The target is an amidase from a tailed bacteriophage of the class Caudoviricetes. The site considered here comprises a strand near its N terminus, the end of a helix and the neighbouring loops.

Target sequence: MSFVNLKWKKRDATDYIYIVKRDLKGVDIETLRNKCIRKGGLDTGYHYVIRANGDVEPDRPDYAYAGWCFAHEERSVSVLIDTAGTGKVTMASKKALKKILSKYPKAEVKEVEMSEEEEI

The binder is a 68-residue miniprotein with this starting sequence: EKILLKISFYIEFKKYGRKRKMDVTLVEKNGKYFIIVEYDGLYVILESKSLKEVIKLYFDFLFFILNN

Modelled complex:
Amino acid sequence: MSFVNLKWKKRDATDYIYIVKRDLKGVDIETLRNKCIRKGGLDTGYHYVIRANGDVEPDRPDYAYAGWCFAHEERSVSVLIDTAGTGKVTMASKKALKKILSKYPKAEVKEVEMSEEEEI
Amino acid sequence: EKILLKISFYIEFKKYGRKRKMDVTLVEKNGKYFIIVEYDGLYVILESKSLKEVIKLYFDFLFFILNN
């Protein structure tokens, strides 16, 4: 009898919060995840996706490593903010982000610029 | 518990200009074989009483990664 067990690697610490802002062009999180899987990933690589209306869509468990495209995966939380074509973070998204940041008040916030092609 | 093999390598996804590290450890414990894969922040733990079967499970996983 053969068995398969899957287990997320637990982060060593939360020293950084990485924020990526991108127009998601209305795609749902499953579609976003499938795009990342085709690039060799296992999920989106983000802990949280924040929509322009402020909705927060979790992907990786909060305790897990951040995606492999970020420095310090073992010490980071990663957040993707959907700008929905405006090029800006909405007030609703800022409010949602503040709740996440309040969970890790000592973490250094790092904003990262990347295109869809550069993303996992 | 006895570690029989431990290897690390990079898988290149040339279409996207990406390399991903895969760590693979083969362990024998209590008459069973385990392959523990570390990939993309996940532990994938494969287990069988048969060495041949656990190796087959690993290549099935690797094939899935390479063909997505």

All structures and outcomes below are computed, and none has been checked by experiment. Each step alters the parent sequence, meaning the best design so far, and is compared with it. Swaps always refer to binder positions.

Step 1 swaps N to Q at position 68, the binder's last residue, which rests against target I37. Predicted binding is about the same, and the parent sequence is kept. Q68 also reaches target R38, but this extra contact at the chain end seems to add little.

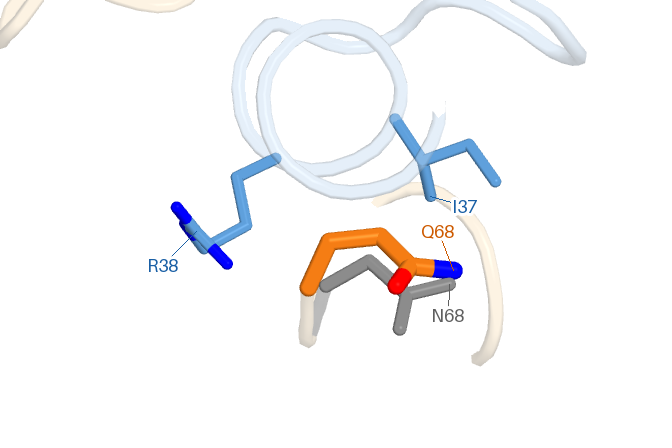
N to Q at position 68 is shown with target I37 and R38, with the old side chain gray, the new one orange and target residues blue. Throughout, dashed lines are the polar contacts of just the one model drawn; some don't hold up in repeat predictions, and the text doesn't count them.

Step 2 swaps I to Y at position 45 and L to V at position 46, in the binder's fourth strand. I45 contacts target N5 and shares a backbone hydrogen bond with it, while L46 touches target V4. The pair is predicted to destabilize the complex and is dropped. Both positions keep their partners, and although binder D40 loses touch with target G41, the contacts offer no clear explanation.

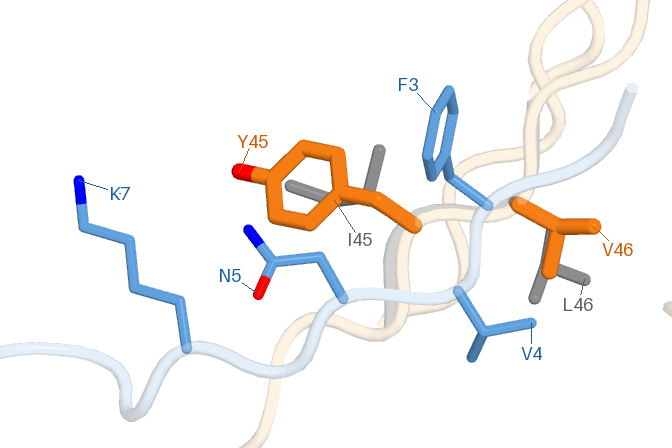
I to Y at position 45 and L to V at position 46 are shown with target F3, V4, N5 and K7.

Step 3 swaps D to E at position 60, a helix residue with no steady target contact. Predicted stability is essentially unchanged, so the parent sequence stays. E60 is also out of contact and preserves the charge.

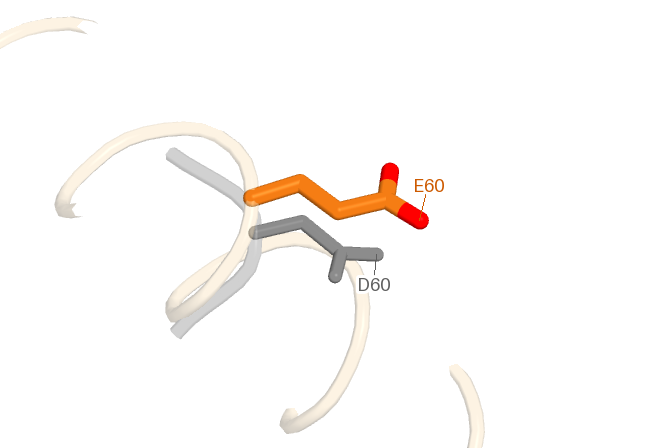
D to E at position 60 is shown, with no target residue close enough to draw.

Step 4 swaps E to K at position 38 in the third strand, where the glutamate forms a salt bridge with target K9. Predicted binding is far weaker, and the swap is discarded. The binder can no longer be placed reliably, so its contacts are unknown. Facing one lysine with another probably turns attraction into repulsion.

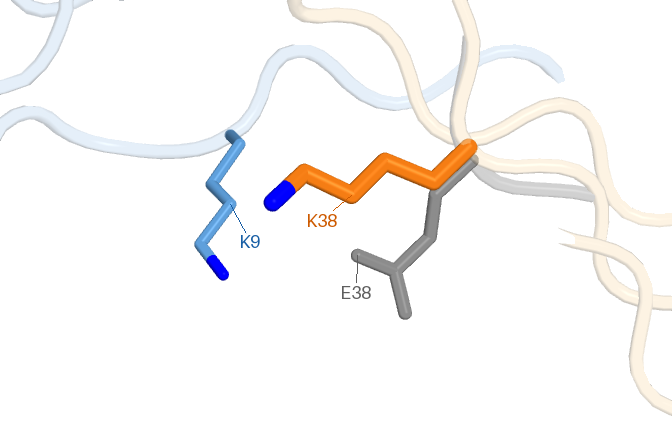
E to K at position 38 is shown with target K9.

Step 5 swaps L to M at position 46, which lies against target V4. This is predicted to stabilize the complex, and the variant becomes the parent sequence. M46 only grazes target F3 and V4, but binder L57 now meets V4, E38 lies against K9, and I45 shifts its side-chain contact from N5 to K7. The flexible methionine may let its neighbours settle better.

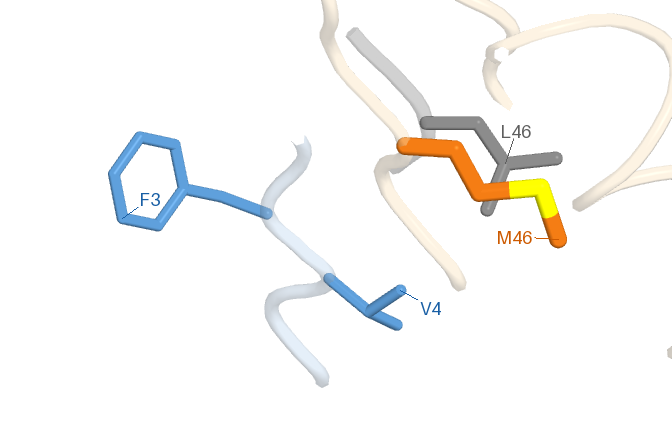
L to M at position 46 is shown with target F3 and V4.

Step 6 swaps R to K at position 20 and L to M at position 42. R20, in the second strand, hydrogen-bonds to the backbone of target G40 and touches G40, W68 and I120. Binder L42, in the fourth strand, contacts target L6, K7, W8 and L42. Predicted binding hardly changes, and neither swap is kept. K20 has no steady contact, M42 keeps all its partners except K7, and binder F61 gains target L42. Losses and gains may cancel.

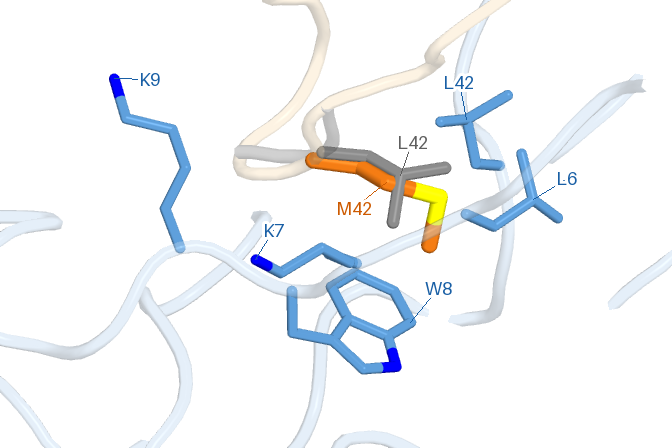
L to M at position 42 is shown with target L6, K7, W8, K9 and L42.

Step 7 swaps E to F at position 47, whose backbone hydrogen-bonds to target F3. The complex is predicted to be less stable, so the parent sequence stands. F47 keeps that bond and leans on F3, but hydrogen bonds from binder S48 to target S2 and from R18 to the target E117 backbone disappear. The added ring may disturb more than it contributes.

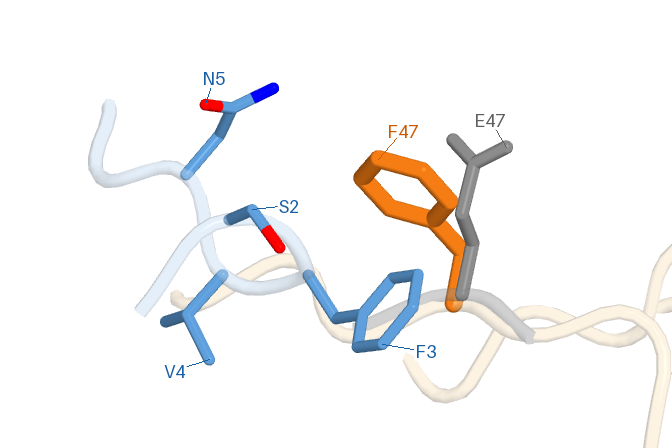
E to F at position 47 is shown with target S2, F3, V4 and N5.

Step 8 swaps Y to R at position 43 and L to E at position 57. Y43 pairs its backbone with target K7 and lies against K7 and K9, while L57, in the helix, touches target V4. Together they are predicted to destabilize the complex severely and are dropped. No dependable binding arrangement emerges. Arginine beside lysines and glutamate beside valine are both plausible causes.

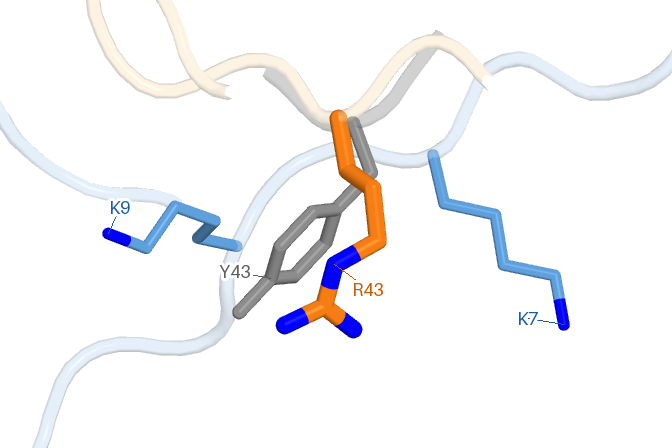
Y to R at position 43 is shown with target K7 and K9.

Step 9 swaps I to L at position 45, which bonds to the target N5 backbone and contacts K7. Predicted binding is weaker, and isoleucine stays. L45 keeps the backbone bond but loses K7, and binder E38 no longer rests against target K9. Isoleucine branches close to the backbone, which favors strands and may suit this position better.

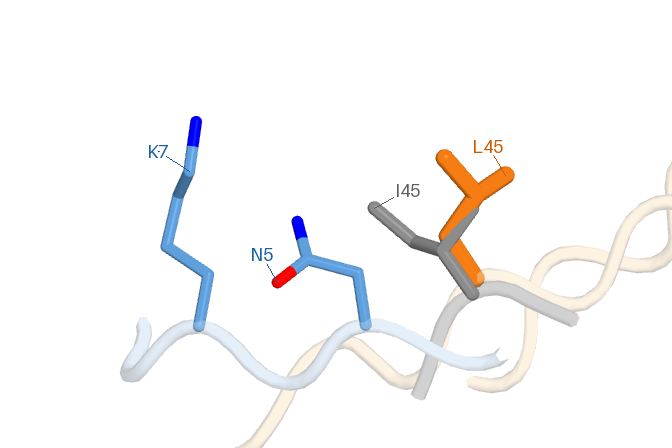
I to L at position 45 is shown with target N5 and K7.

Step 10 swaps Y to W at position 43, where the ring lies against target K7 and K9. The effect on predicted stability is negligible, and tyrosine is retained. W43 keeps these contacts and the backbone bond, suggesting that either large ring can cover the lysines' hydrocarbon stems.

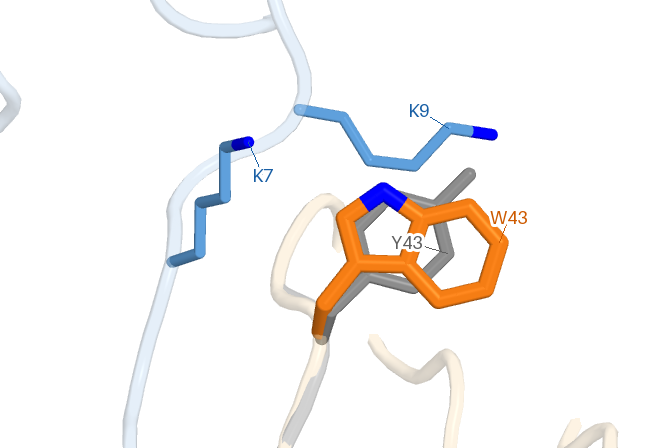
Y to W at position 43 is shown with target K7 and K9.

Step 11 swaps Y to H at position 43, beside target K7 and K9, and M to F at position 46, which brushes target F3 and V4. Predicted binding is much weaker, and both are discarded. H43 keeps only its backbone bond. F46 contacts V4, while binder L57 loses V4 and I45 loses K7. Histidine may be too small and polar, or phenylalanine may crowd its neighbours.

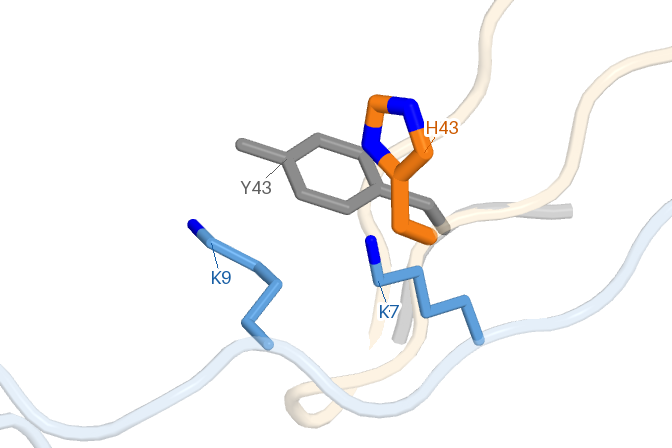
Y to H at position 43 is shown with target K7 and K9.

Step 12 swaps E to D at position 38, the salt-bridge partner of target K9, and L to A at position 42, which contacts target L6, K7, W8 and L42. The combination is predicted to stabilize the complex and becomes the parent sequence. D38 keeps the salt bridge, and A42 touches just L6 and W8. Binder F61 now meets target L42, and F64 meets I37. Shorter side chains may let the helix approach, though neither swap can be credited alone.

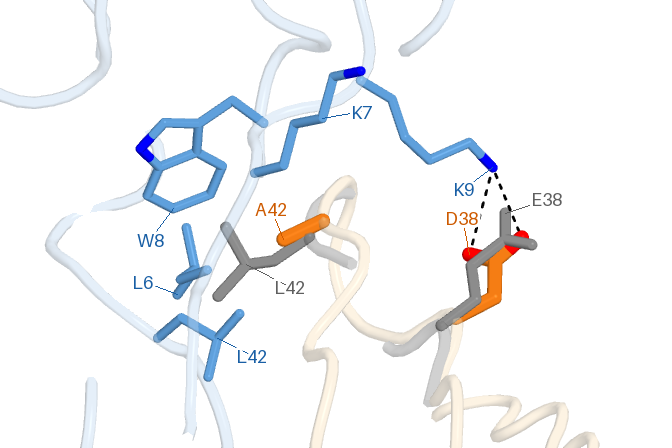
E to D at position 38 and L to A at position 42 are shown with target L6, K7, W8, K9 and L42.

Step 13 swaps R to I at position 18 in the second strand, where the arginine hydrogen-bonds to the backbone of target E118 and E119. Predicted binding is stronger, and the swap joins the parent sequence. I18 instead rests on target K39. Nonpolar contact with this lysine's stem may be worth more than exposed hydrogen bonds near the target's C terminus.

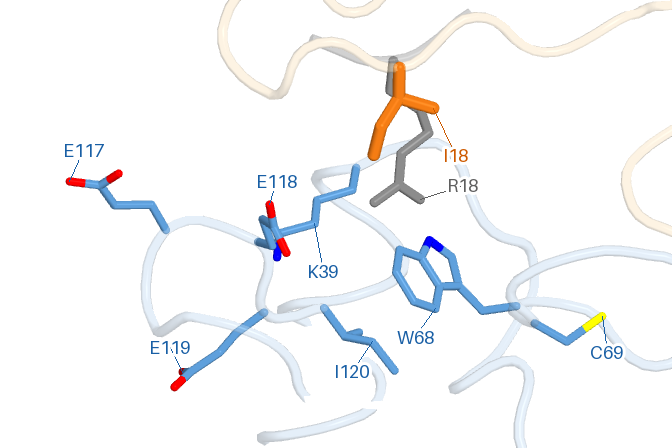
R to I at position 18 is shown with target K39, W68, C69 and E117 to I120.

Step 14 swaps D to F at position 38, which salt-bridges to target K9, and E to V at position 53, a helix residue that skims target S2. The pair is predicted to destabilize the complex and is not kept. F38 touches K9 and Y65, V53 has no steady contact, and binder S48 loses its hydrogen bond to S2. The missing salt bridge is a likely cause, consistent with step 4.

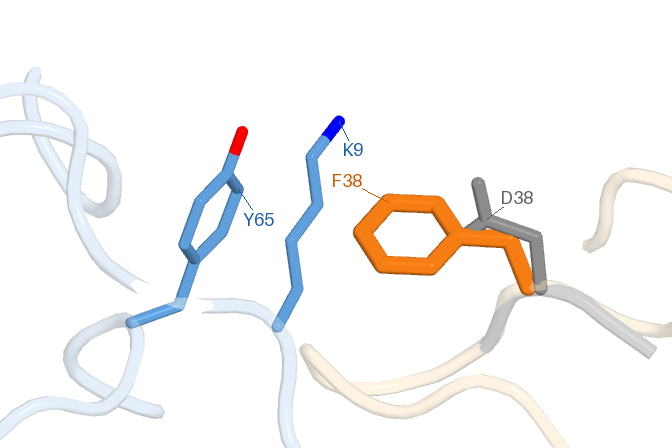
D to F at position 38 is shown with target K9 and Y65.

Step 15 swaps Y to M at position 39 in the third strand. The tyrosine hydrogen-bonds to the target G40 backbone and contacts G40 and L42. Predicted stability falls sharply, so Y39 remains. M39 touches target L42 and W68 but lacks the hydrogen bond, and binder I18 and R20 lose their hold on K39 and G40. Tyrosine probably anchors this whole region.

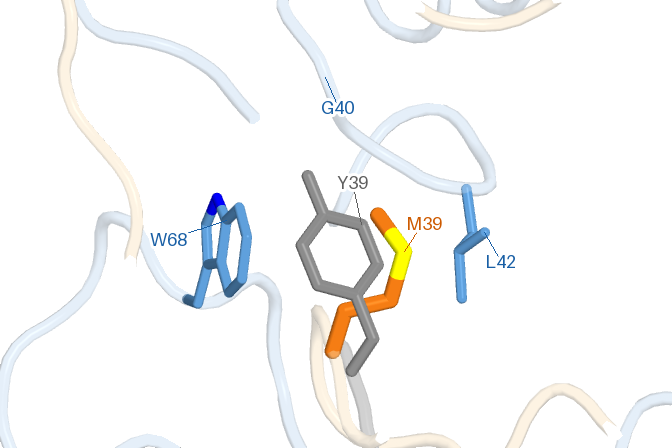
Y to M at position 39 is shown with target G40, L42 and W68.

Step 16 swaps F to S at position 13 and F to E at position 64. F13, in the first strand, covers target K39 and G40, and F64, in the helix, touches I37. Predicted binding is far weaker, and both are dropped. Neither new residue makes steady contact, and binder Y39 and N68 lose packing too. Lost nonpolar cover is the likely reason, but each swap's share is unknown.

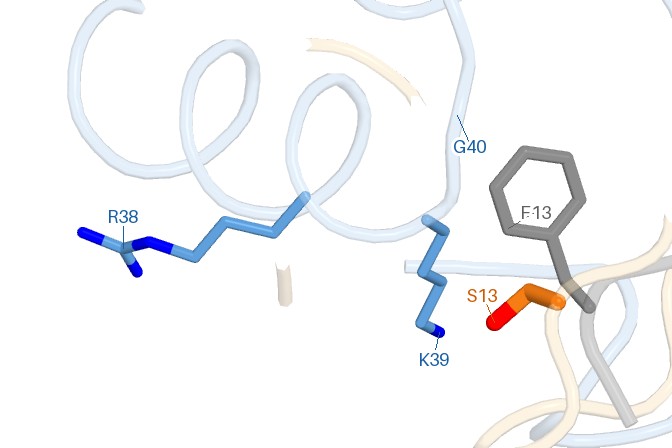
F to S at position 13 is shown with target R38, K39 and G40.

Step 17 swaps F to W at position 64, next to target I37. The complex is predicted to be about as stable, leaving the parent sequence in place. W64 also contacts I37, so the larger ring seems tolerated without benefit.

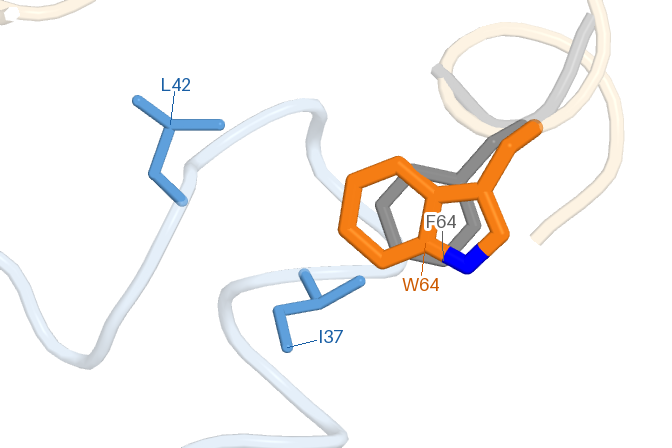
F to W at position 64 is shown with target I37 and L42.

Step 18 swaps Y to W at position 43 in the current parent sequence, where the tyrosine bonds to the target K7 backbone and touches K9. Predicted binding is again about equal, and the swap is not kept. W43 preserves both interactions, although binder S48 loses its hydrogen bond to target S2. The rings appear largely interchangeable.

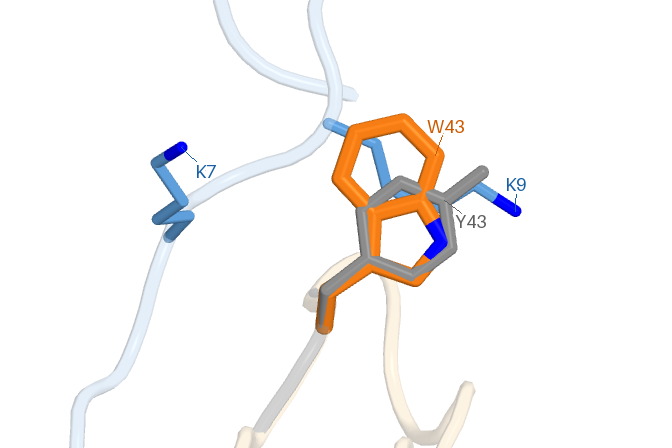
Y to W at position 43 is shown with target K7 and K9.

The best design comes from step 13 and carries R to I at position 18, E to D at position 38, L to A at position 42 and L to M at position 46. Its interface is modelled with confidence, and its predicted binding is far stronger than that of the starting design.

Final sequence: EKILLKISFYIEFKKYGIKRKMDVTLVEKNGKYFIIVDYDGAYVIMESKSLKEVIKLYFDFLFFILNN

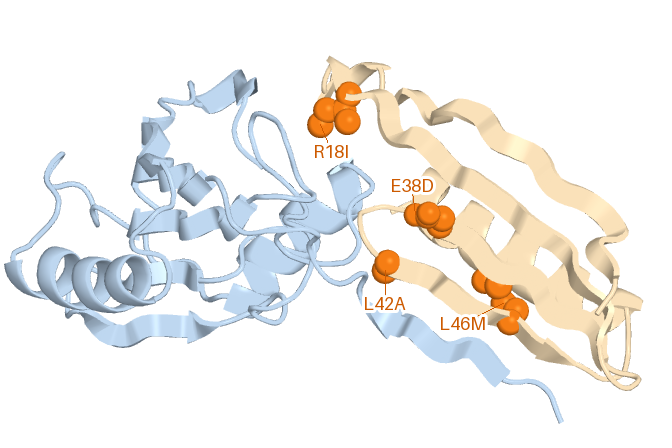
The final complex is shown with the target pale blue, the binder pale orange and the side chains that differ from the start as orange spheres.

The predictions favor a binder that pairs a strand with the target's N-terminal strand, through backbone hydrogen bonds from binder positions 41, 43, 45 and 47 to target K9, K7, N5 and F3. Along it, they favor a large aromatic ring at 43, isoleucine at 45 and methionine at 46. Target K9 calls for an acid at 38, and aspartate there works well in combination with alanine at 42. Binder D40 also salt-bridges to target R60, though this position is untested.

Around target I37 to L42, the predictions favor tyrosine at 39, isoleucine at 18 and, less certainly, aromatic residues at 13 and 64. They argue against a positive charge at 38, loss of the tyrosine at 39, leucine at 45 and phenylalanine at 47. Polar or charged replacements at 13, 43, 57 and 64 also look risky, although that evidence comes only from paired swaps.